# Antibody changes against a spider BTB domain protein

The target is a BTB domain-containing protein from *Trichonephila inaurata madagascariensis*. Its site combines a lysine-bearing stretch of strands and loops with neighbouring helices that carry several acidic residues.

Target sequence: MHLNSTRILKENLESLYKENLLCDTNLKTKTGSFPAHKSIHSARSTVFKEMFTHNMKEKNTEYVYMEDLNDDTVQRLLQFIYTATLLDLQWDSACNLYAAADKYEIPSLKSECSSFFKDCSSHYKSL

Starting antibody Fv: VH: EVQLVESGGGLVQPGGSLRLSCATSGYDKHSDFIHWVRQAPGKGLEWVASIDTDDGSTNYNQRFKGRFTISLDKSKRTAYLQMNSLRAEDTAVYYCASNYRGPFYYWGQGTLVTVSS VL: DIQMTQSPSSLSASVGDRVTITCRASQSFDPSTSNNLHWYQQKPGKAPKVLISYVSLLESGVPSRFSGSGSGTDFTLTISSLQPEDFATYYCQHNDDESWTFGQGTKVEIK

Predicted starting complex, target first:
Amino acid sequence: MHLNSTRILKENLESLYKENLLCDTNLKTKTGSFPAHKSIHSARSTVFKEMFTHNMKEKNTEYVYMEDLNDDTVQRLLQFIYTATLLDLQWDSACNLYAAADKYEIPSLKSECSSFFKDCSSHYKSL
Amino acid sequence: EVQLVESGGGLVQPGGSLRLSCATSGYDKHSDFIHWVRQAPGKGLEWVASIDTDDGSTNYNQRFKGRFTISLDKSKRTAYLQMNSLRAEDTAVYYCASNYRGPFYYWGQGTLVTVSS
Amino acid sequence: DIQMTQSPSSLSASVGDRVTITCRASQSFDPSTSNNLHWYQQKPGKAPKVLISYVSLLESGVPSRFSGSGSGTDFTLTISSLQPEDFATYYCQHNDDESWTFGQGTKVEIK
């Protein structure tokens, strides 16, 4: 597989998200709303897969209430779900994102946050 | 595509009242809030009020102390700003805006309110 | 209510200059909303446009000469090499679950 083809696929999926096209659910926090795609979230998270396909009171699922998460965490979660990338991660954001990844069972995101923690811990020790 | 169009601006005397409208289209799943933001001539942006399009809950900038009321007619997809006891310092362009994944990505063109005797 | 104060209120700079605008909160934010800090650009006669969300996330289509940083109560927008099209007024904005507060704005004029 060509690296160019993989990059283009990521850009196309990111574009679908950024343009708010074909969204069929909305992740709602106390301060905002994040339109999203059930199929993409179900592919990336076991918890979302169960939520959108099974015995959940949210079968109509126009809204998924995430009032325990702050907007920064939800935005970065979405960025990772759609693009598999994390940008400008800081300690507090990584902690919140790790907790979200654990709650929604996204092992790859937990792994990325853990790598960030290890890098920061190494820097502290070398100082 | 999300569009917001303000209307209802105009000239009003001090102590008067005016109701602004914000007609929205294409906003099925883009945001859960509509906001009013004003800008006096040559001045900065000032948030006025917000309404949650899901449950109708409202929040206001305390500077307006009950003079302004935001409301929503879901069936018309239209938000309103009722402005009472108007003062000269309320002269401004009034924008409606909608947040998208946090910041205000969608803005109307603004409607001018002039309060003068 | 938390006030957002920008510095400077205005500046004049030449094309190619590095420009730094700060935004300071009057008191500490709740940790759950401390990163809800956004930057907008507004040109005369136009509605504002988002440049940076959540302190440092550069929005799509925004040139890489723009960057954001900060934490706690102090935040910064930087333009690494000012261009003629960057002549505008810049606003920071913070929100929690009750209020959406803009800074007073910083006008950037090209000398």

Binder residues are labelled heavy or light and numbered sequentially along each chain. Nothing here is measured: all structures and effects on binding are computed. Each mutant is built on the working design, the best so far, and its changes carry forward only if it improves on that design.

## Heavy Asn99→Asp and light Ser56→Thr

With heavy Asn99→Asp and light Ser56→Thr, the mutant is predicted to bind far more weakly than the starting design. Heavy Asn99, in CDR-H3, grazes target Thr31, Gly32 and Ser33, while light Ser56, in CDR-L2, rests against target Asp88. The mutant cannot be placed reliably, so its contacts offer no explanation.

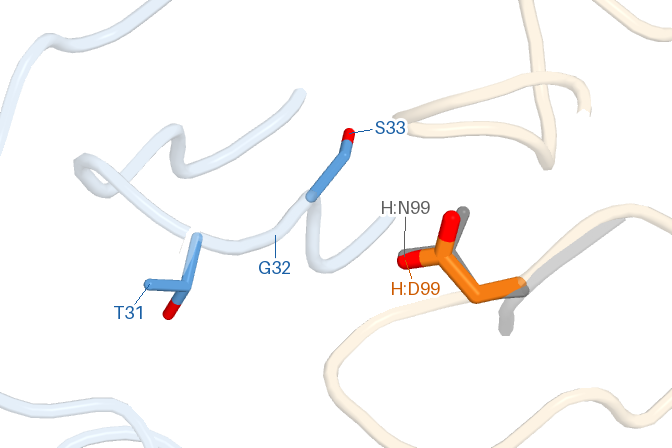
Heavy Asn99→Asp overlaid on the earlier pose, with the old side chain gray, the new one orange, and target Thr31, Gly32 and Ser33 blue. In every panel, a dashed line is a polar contact in that particular model; the text goes by what most predictions agree on, which may be fewer bonds.

## Light Asn36→Arg and Leu57→Lys

Light Asn36→Arg and Leu57→Lys are predicted to be highly detrimental to binding. Light Asn36 skims target Thr31, Asp71 and Asp72, and light Leu57 lies against target Arg76. No dependable pose emerges. The new arginine may be too long, or the lysine may repel target Arg76.

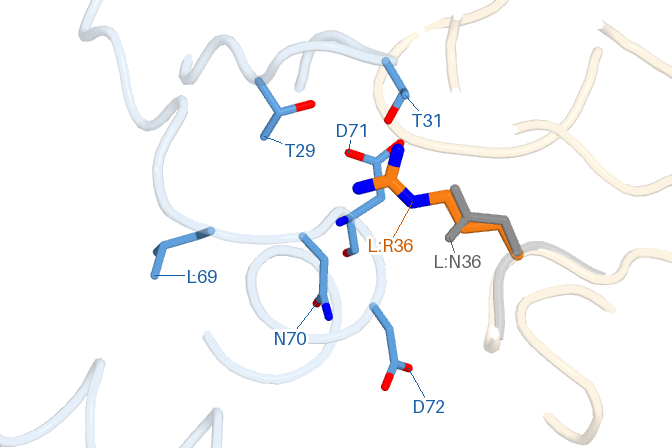
Light Asn36→Arg overlaid on the earlier pose, near target Thr31, Asp71 and Asp72.

## Light Asn35→Asp and Ser56→Arg

Light Asn35→Asp with Ser56→Arg seems to hurt modelled binding severely. Light Asn35, in CDR-L1, hydrogen-bonds to target Asp72, so aspartate could set two negative charges together. Arginine also adds bulk where light Ser56 meets target Asp88. Both explanations are tentative because the mutant's placement is uncertain.

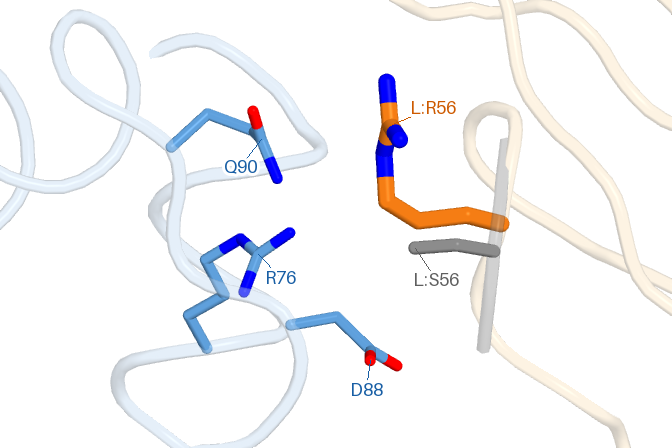
Light Ser56→Arg with target Arg76, Asp88 and Gln90.

## Heavy Arg101→Trp and light Asn35→His

The mutant carrying heavy Arg101→Trp and light Asn35→His is expected to bind much more weakly than the working design. Heavy Arg101 lies along target Tyr17, Phe34 and Pro35 and hydrogen-bonds to Tyr17, Ser33 and Pro35. Rigid rings may fit poorly here or where light Asn35 meets target Asp72, but no trustworthy pose shows which.

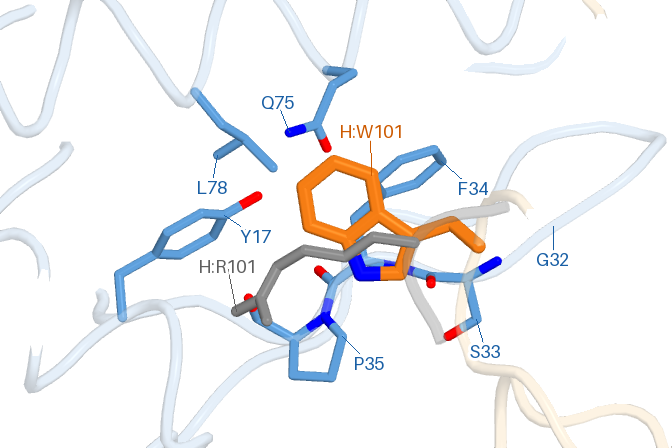
Heavy Arg101→Trp overlaid on the earlier pose, near target Tyr17, Phe34 and Pro35.

## Heavy Asp32→Leu and Arg101→Asn

Heavy Asp32→Leu and Arg101→Asn are predicted to be highly beneficial, and both enter the working design. Heavy Asn101 gives up arginine's contacts with target Tyr17 and Pro35, sits against Gly32 and Phe34, and hydrogen-bonds to the Ser33 backbone. Heavy Leu32 has no lasting contact where aspartate grazed target Ser33.

Elsewhere, heavy Tyr100 gains a backbone hydrogen bond with target Ser33, and light Tyr54 bonds to target Asp71. The shorter asparagine may let the loops settle better, although neither change is tested alone.

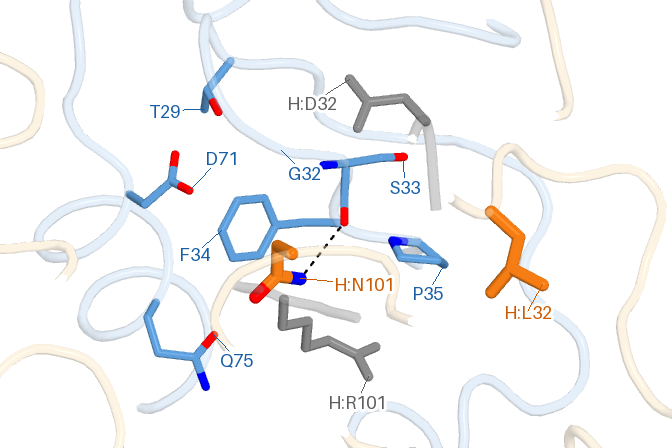
Heavy Arg101→Asn and Asp32→Leu with target Gly32, Ser33, Phe34 and Pro35.

## Heavy Phe33→Tyr and Asn101→Thr, light Leu57→Ile

Heavy Phe33→Tyr and Asn101→Thr with light Leu57→Ile appear to hurt predicted binding greatly. Heavy Phe33 only brushes target Gly32, whereas heavy Asn101 bonds to target Ser33 and light Leu57 leans on target Gln75 and Arg76. The new pose is unresolved. Threonine and isoleucine both branch near the backbone, which may disturb these fits.

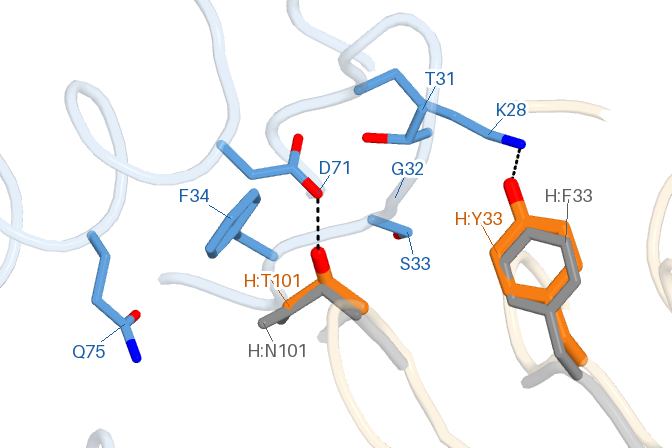
Heavy Asn101→Thr and Phe33→Tyr with target Gly32, Ser33 and Phe34.

## Heavy Tyr100→Arg and light Ser32→Asp

With heavy Tyr100→Arg and light Ser32→Asp, predicted binding is about as strong as before, so neither is retained. Arginine keeps tyrosine's backbone bond to target Ser33 and contact with Pro35 but loses Asn20. Light Asp32 replaces a hydrogen bond to target Lys30 with a salt bridge. The gain and loss may offset each other.

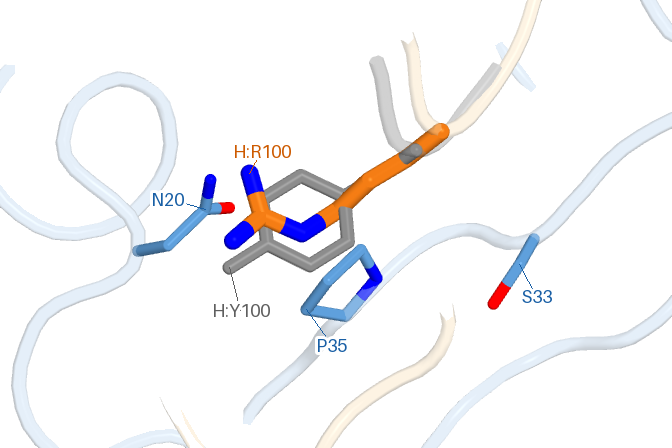
Heavy Tyr100→Arg with target Asn20, Ser33 and Pro35.

## Heavy Tyr100→Ala, light Asp30→Leu and Asn95→Tyr

Heavy Tyr100→Ala with light Asp30→Leu and Asn95→Tyr is predicted to be roughly neutral. Alanine still meets target Pro35 but loses Asn20 and Ser33. Light Leu30 loses a faint contact with target Lys30. Light Tyr95, replacing a residue that grazed target Thr31, hydrogen-bonds to target Asp71 as light Tyr54 loses that bond. Light Glu59 gains a salt bridge with target Lys18, so compensation is plausible.

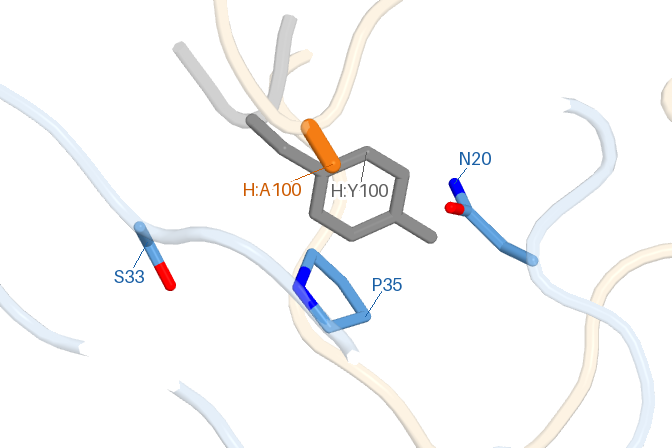
Heavy Tyr100→Ala with target Asn20, Ser33 and Pro35.

## Heavy Asp54→Tyr and Tyr100→Val

Heavy Asp54→Tyr with Tyr100→Val seems to weaken computed binding sharply, leaving no reliable pose. The first change removes a CDR-H2 aspartate that hydrogen-bonds to target Tyr63. The second puts a branched side chain where the binder's backbone pairs with target Ser33. Either could be responsible.

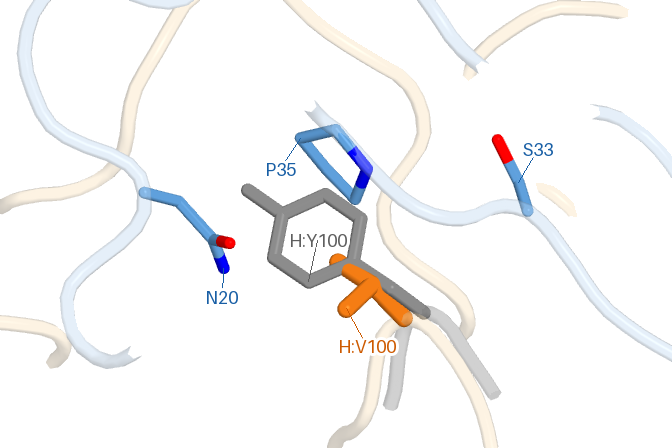
Heavy Tyr100→Val with target Asn20, Ser33 and Pro35.

## Heavy Tyr100→Thr, light Asp30→Asn and Asn95→Pro

Combining heavy Tyr100→Thr with light Asp30→Asn and Asn95→Pro gives weaker predicted binding. Threonine keeps the backbone bond to target Ser33 but loses Asn20 and Pro35. Light Asn30 loses a marginal contact with target Lys30, light Pro95 still grazes target Thr31, and light Tyr54 loses its bond to target Asp71. Contact with target Pro35 may matter, since the neutral arginine and alanine mutants both keep it.

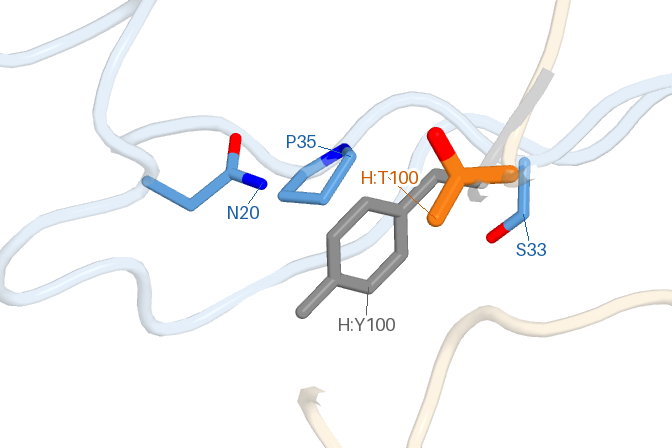
Heavy Tyr100→Thr with target Asn20, Ser33 and Pro35.

## Heavy Asp28→Tyr and Asp52→Glu, light Asp97→Gly

Heavy Asp28→Tyr and Asp52→Glu with light Asp97→Gly are expected to be about neutral for binding. Heavy Tyr28 reaches target Cys23, Asn26 and Pro35, where aspartate had no stable partner. The longer heavy Glu52 turns a slight contact with target Lys28 into a salt bridge, while light Gly97 only brushes target Thr31. Lost hydrogen bonds from light Asn36 and Tyr54 to target Thr31 and Asp71 may cancel the gains.

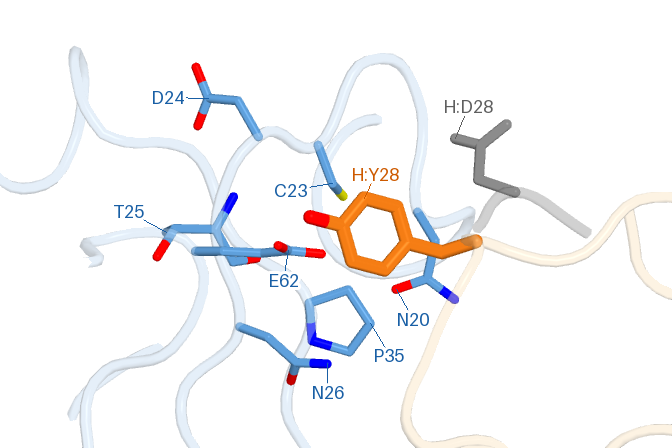
Heavy Asp28→Tyr with target Cys23, Asn26 and Pro35.

## Light Ser32→Arg and Tyr54→Asp

Light Ser32→Arg with Tyr54→Asp appears to hurt modelled binding badly. Serine's hydrogen bond to target Lys30 gives way to a positive charge beside that lysine, although arginine bonds to target Glu67 and Asn70. The tyrosine lying across target Asp71, Asp72 and Gln75 becomes a negative charge beside Asp72. Repulsion and lost packing probably both contribute.

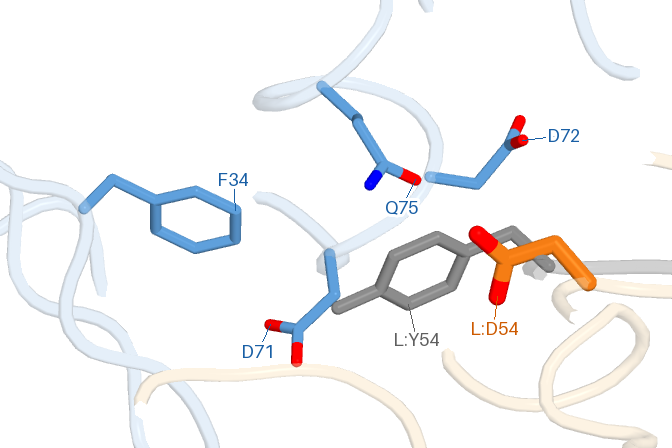
Light Tyr54→Asp with target Asp71, Asp72 and Gln75.

## Heavy Asn101→Asp and light Leu57→Ile

The mutant with heavy Asn101→Asp and light Leu57→Ile is predicted to bind far more weakly and has no settled pose. Aspartate resembles asparagine in shape, but its side chain cannot donate a hydrogen bond to the target Ser33 backbone. However, isoleucine again replaces the leucine beside target Gln75 and Arg76, so it could explain both this loss and that of the heavy Thr101 mutant.

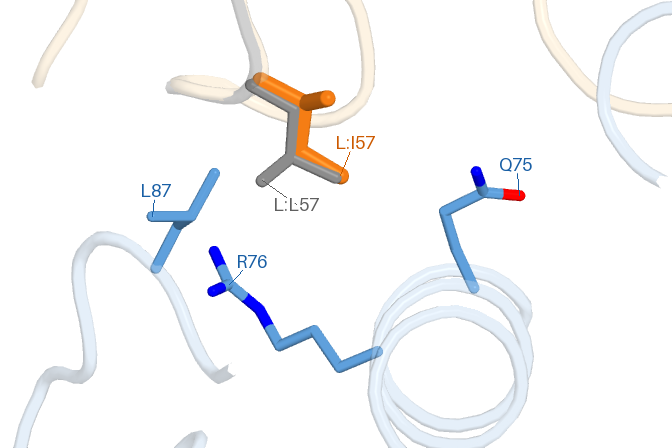
Light Leu57→Ile overlaid on the earlier pose, near target Gln75, Arg76 and Leu87.

## Light Asn95→Asp and Asp97→Arg

Light Asn95→Asp and Asp97→Arg, both in CDR-L3, are predicted to be detrimental. Light Asp95 loses a weak contact with target Thr31. Light Arg97 presses against that threonine, where aspartate only skimmed it and target Lys30. The cost may be indirect: light Asn36 and Tyr54 lose hydrogen bonds, and heavy Asn101 loses contact with target Gly32.

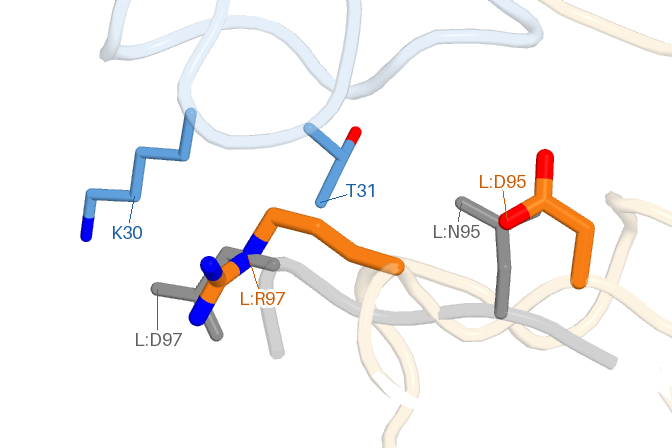
Light Asp97→Arg and Asn95→Asp with target Lys30 and Thr31.

## Heavy Asn99→Val and Tyr100→Arg

Heavy Asn99→Val with Tyr100→Arg seems to help predicted binding, and both join the working design. Valine rests on target Gly32, where asparagine had no persistent contact. Arginine keeps contact with target Asn20 and Pro35 and bonds to the Lys18 backbone instead of Ser33.

The pose shifts, bringing heavy Phe33 against target Lys28, Lys30 and Thr31, while heavy Asp54 and Asn101 lose bonds to target Tyr63 and Ser33. A small nonpolar side chain may suit the exposed backbone at the glycine. Arginine's earlier neutral result points towards valine or the pairing, but that mutant also carried another change.

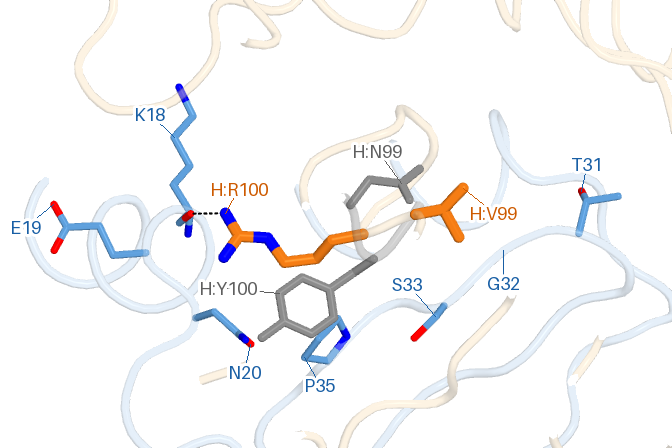
Heavy Tyr100→Arg and Asn99→Val with target Lys18, Asn20, Gly32 and Pro35.

## Heavy Ser31→Val, light Phe29→Leu and Ser32→Asp

With heavy Ser31→Val and light Phe29→Leu and Ser32→Asp, the mutant is predicted to bind more strongly and becomes the working design. Valine loses serine's contacts with target Lys28, Ser33 and Tyr63. Light position 29 has no regular target contact either way, and light Asp32 keeps a backbone bond to target Asn70. Heavy Asp54 trades contact with target Lys28 for a bond to Tyr63. These contacts do not clearly explain the gain.

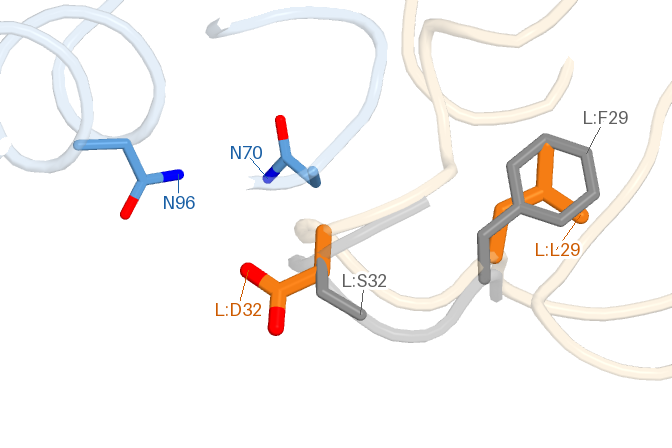
Light Ser32→Asp and Phe29→Leu with target Asn70 and Asn96.

## Heavy Tyr27→Val and light Leu57→Ser

Heavy Tyr27→Val and light Leu57→Ser are predicted to be about neutral and are not kept. The old side chains only brush target Cys23 and Gln75, respectively, and the smaller ones make no lasting contact. Heavy Asp52 comes near the like-charged target Glu67. Both changed positions appear peripheral in this pose.

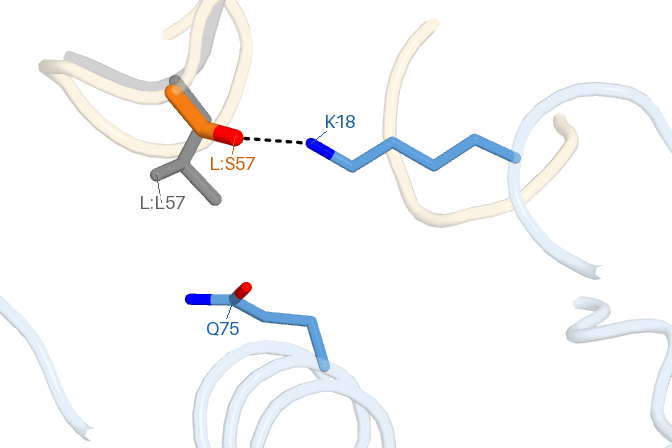
Light Leu57→Ser with target Lys18 and Gln75.

## The resulting design and what the target favors

The best design carries heavy Ser31→Val, Asp32→Leu, Asn99→Val, Tyr100→Arg and Arg101→Asn, with light Phe29→Leu and Ser32→Asp. It is predicted to bind far better than the start, through a confidently modelled interface.

Final sequence: VH: EVQLVESGGGLVQPGGSLRLSCATSGYDKHVLFIHWVRQAPGKGLEWVASIDTDDGSTNYNQRFKGRFTISLDKSKRTAYLQMNSLRAEDTAVYYCASVRNGPFYYWGQGTLVTVSS VL: DIQMTQSPSSLSASVGDRVTITCRASQSLDPDTSNNLHWYQQKPGKAPKVLISYVSLLESGVPSRFSGSGSGTDFTLTISSLQPEDFATYYCQHNDDESWTFGQGTKVEIK

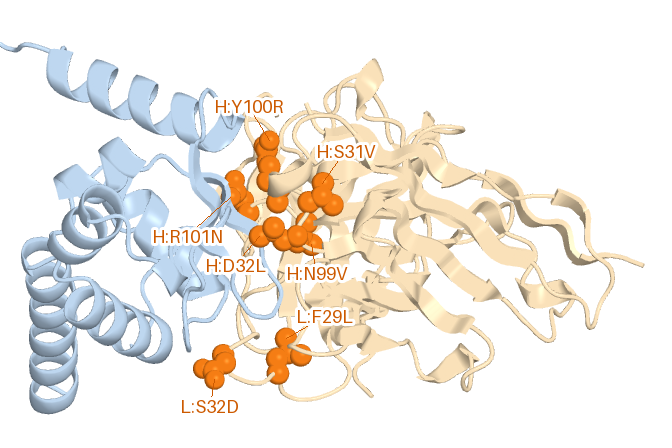
The whole final complex, with the target pale blue, the binder pale orange and side chains that differ from the start as orange spheres.

The predictions favor a CDR-H3 fitted closely to target Gly32 through Pro35: a small nonpolar residue at heavy 99, a side chain reaching the proline at heavy 100, and a compact, neutral amide at heavy 101. Alongside, hydrophobic heavy Leu32 and Phe33 cover the surface around target Lys28. Acidic heavy Asp52 and light Asp97 pair with target Lys28 and Lys30, and heavy Asp54 bonds to target Tyr63. The acidic patch at target Asp71 and Asp72 suits neutral partners, namely the amide of light Asn35 and the ring of light Tyr54.

The predictions disfavor mutants that put acids against that patch, positive charges near target Lys30 or Arg76, or arginine at light 36 or 56. The same holds for aspartate at heavy 99, valine or threonine at heavy 100, tryptophan, threonine or aspartate at heavy 101, and isoleucine at light 57. Because every mutant combines changes, each preference remains an inference.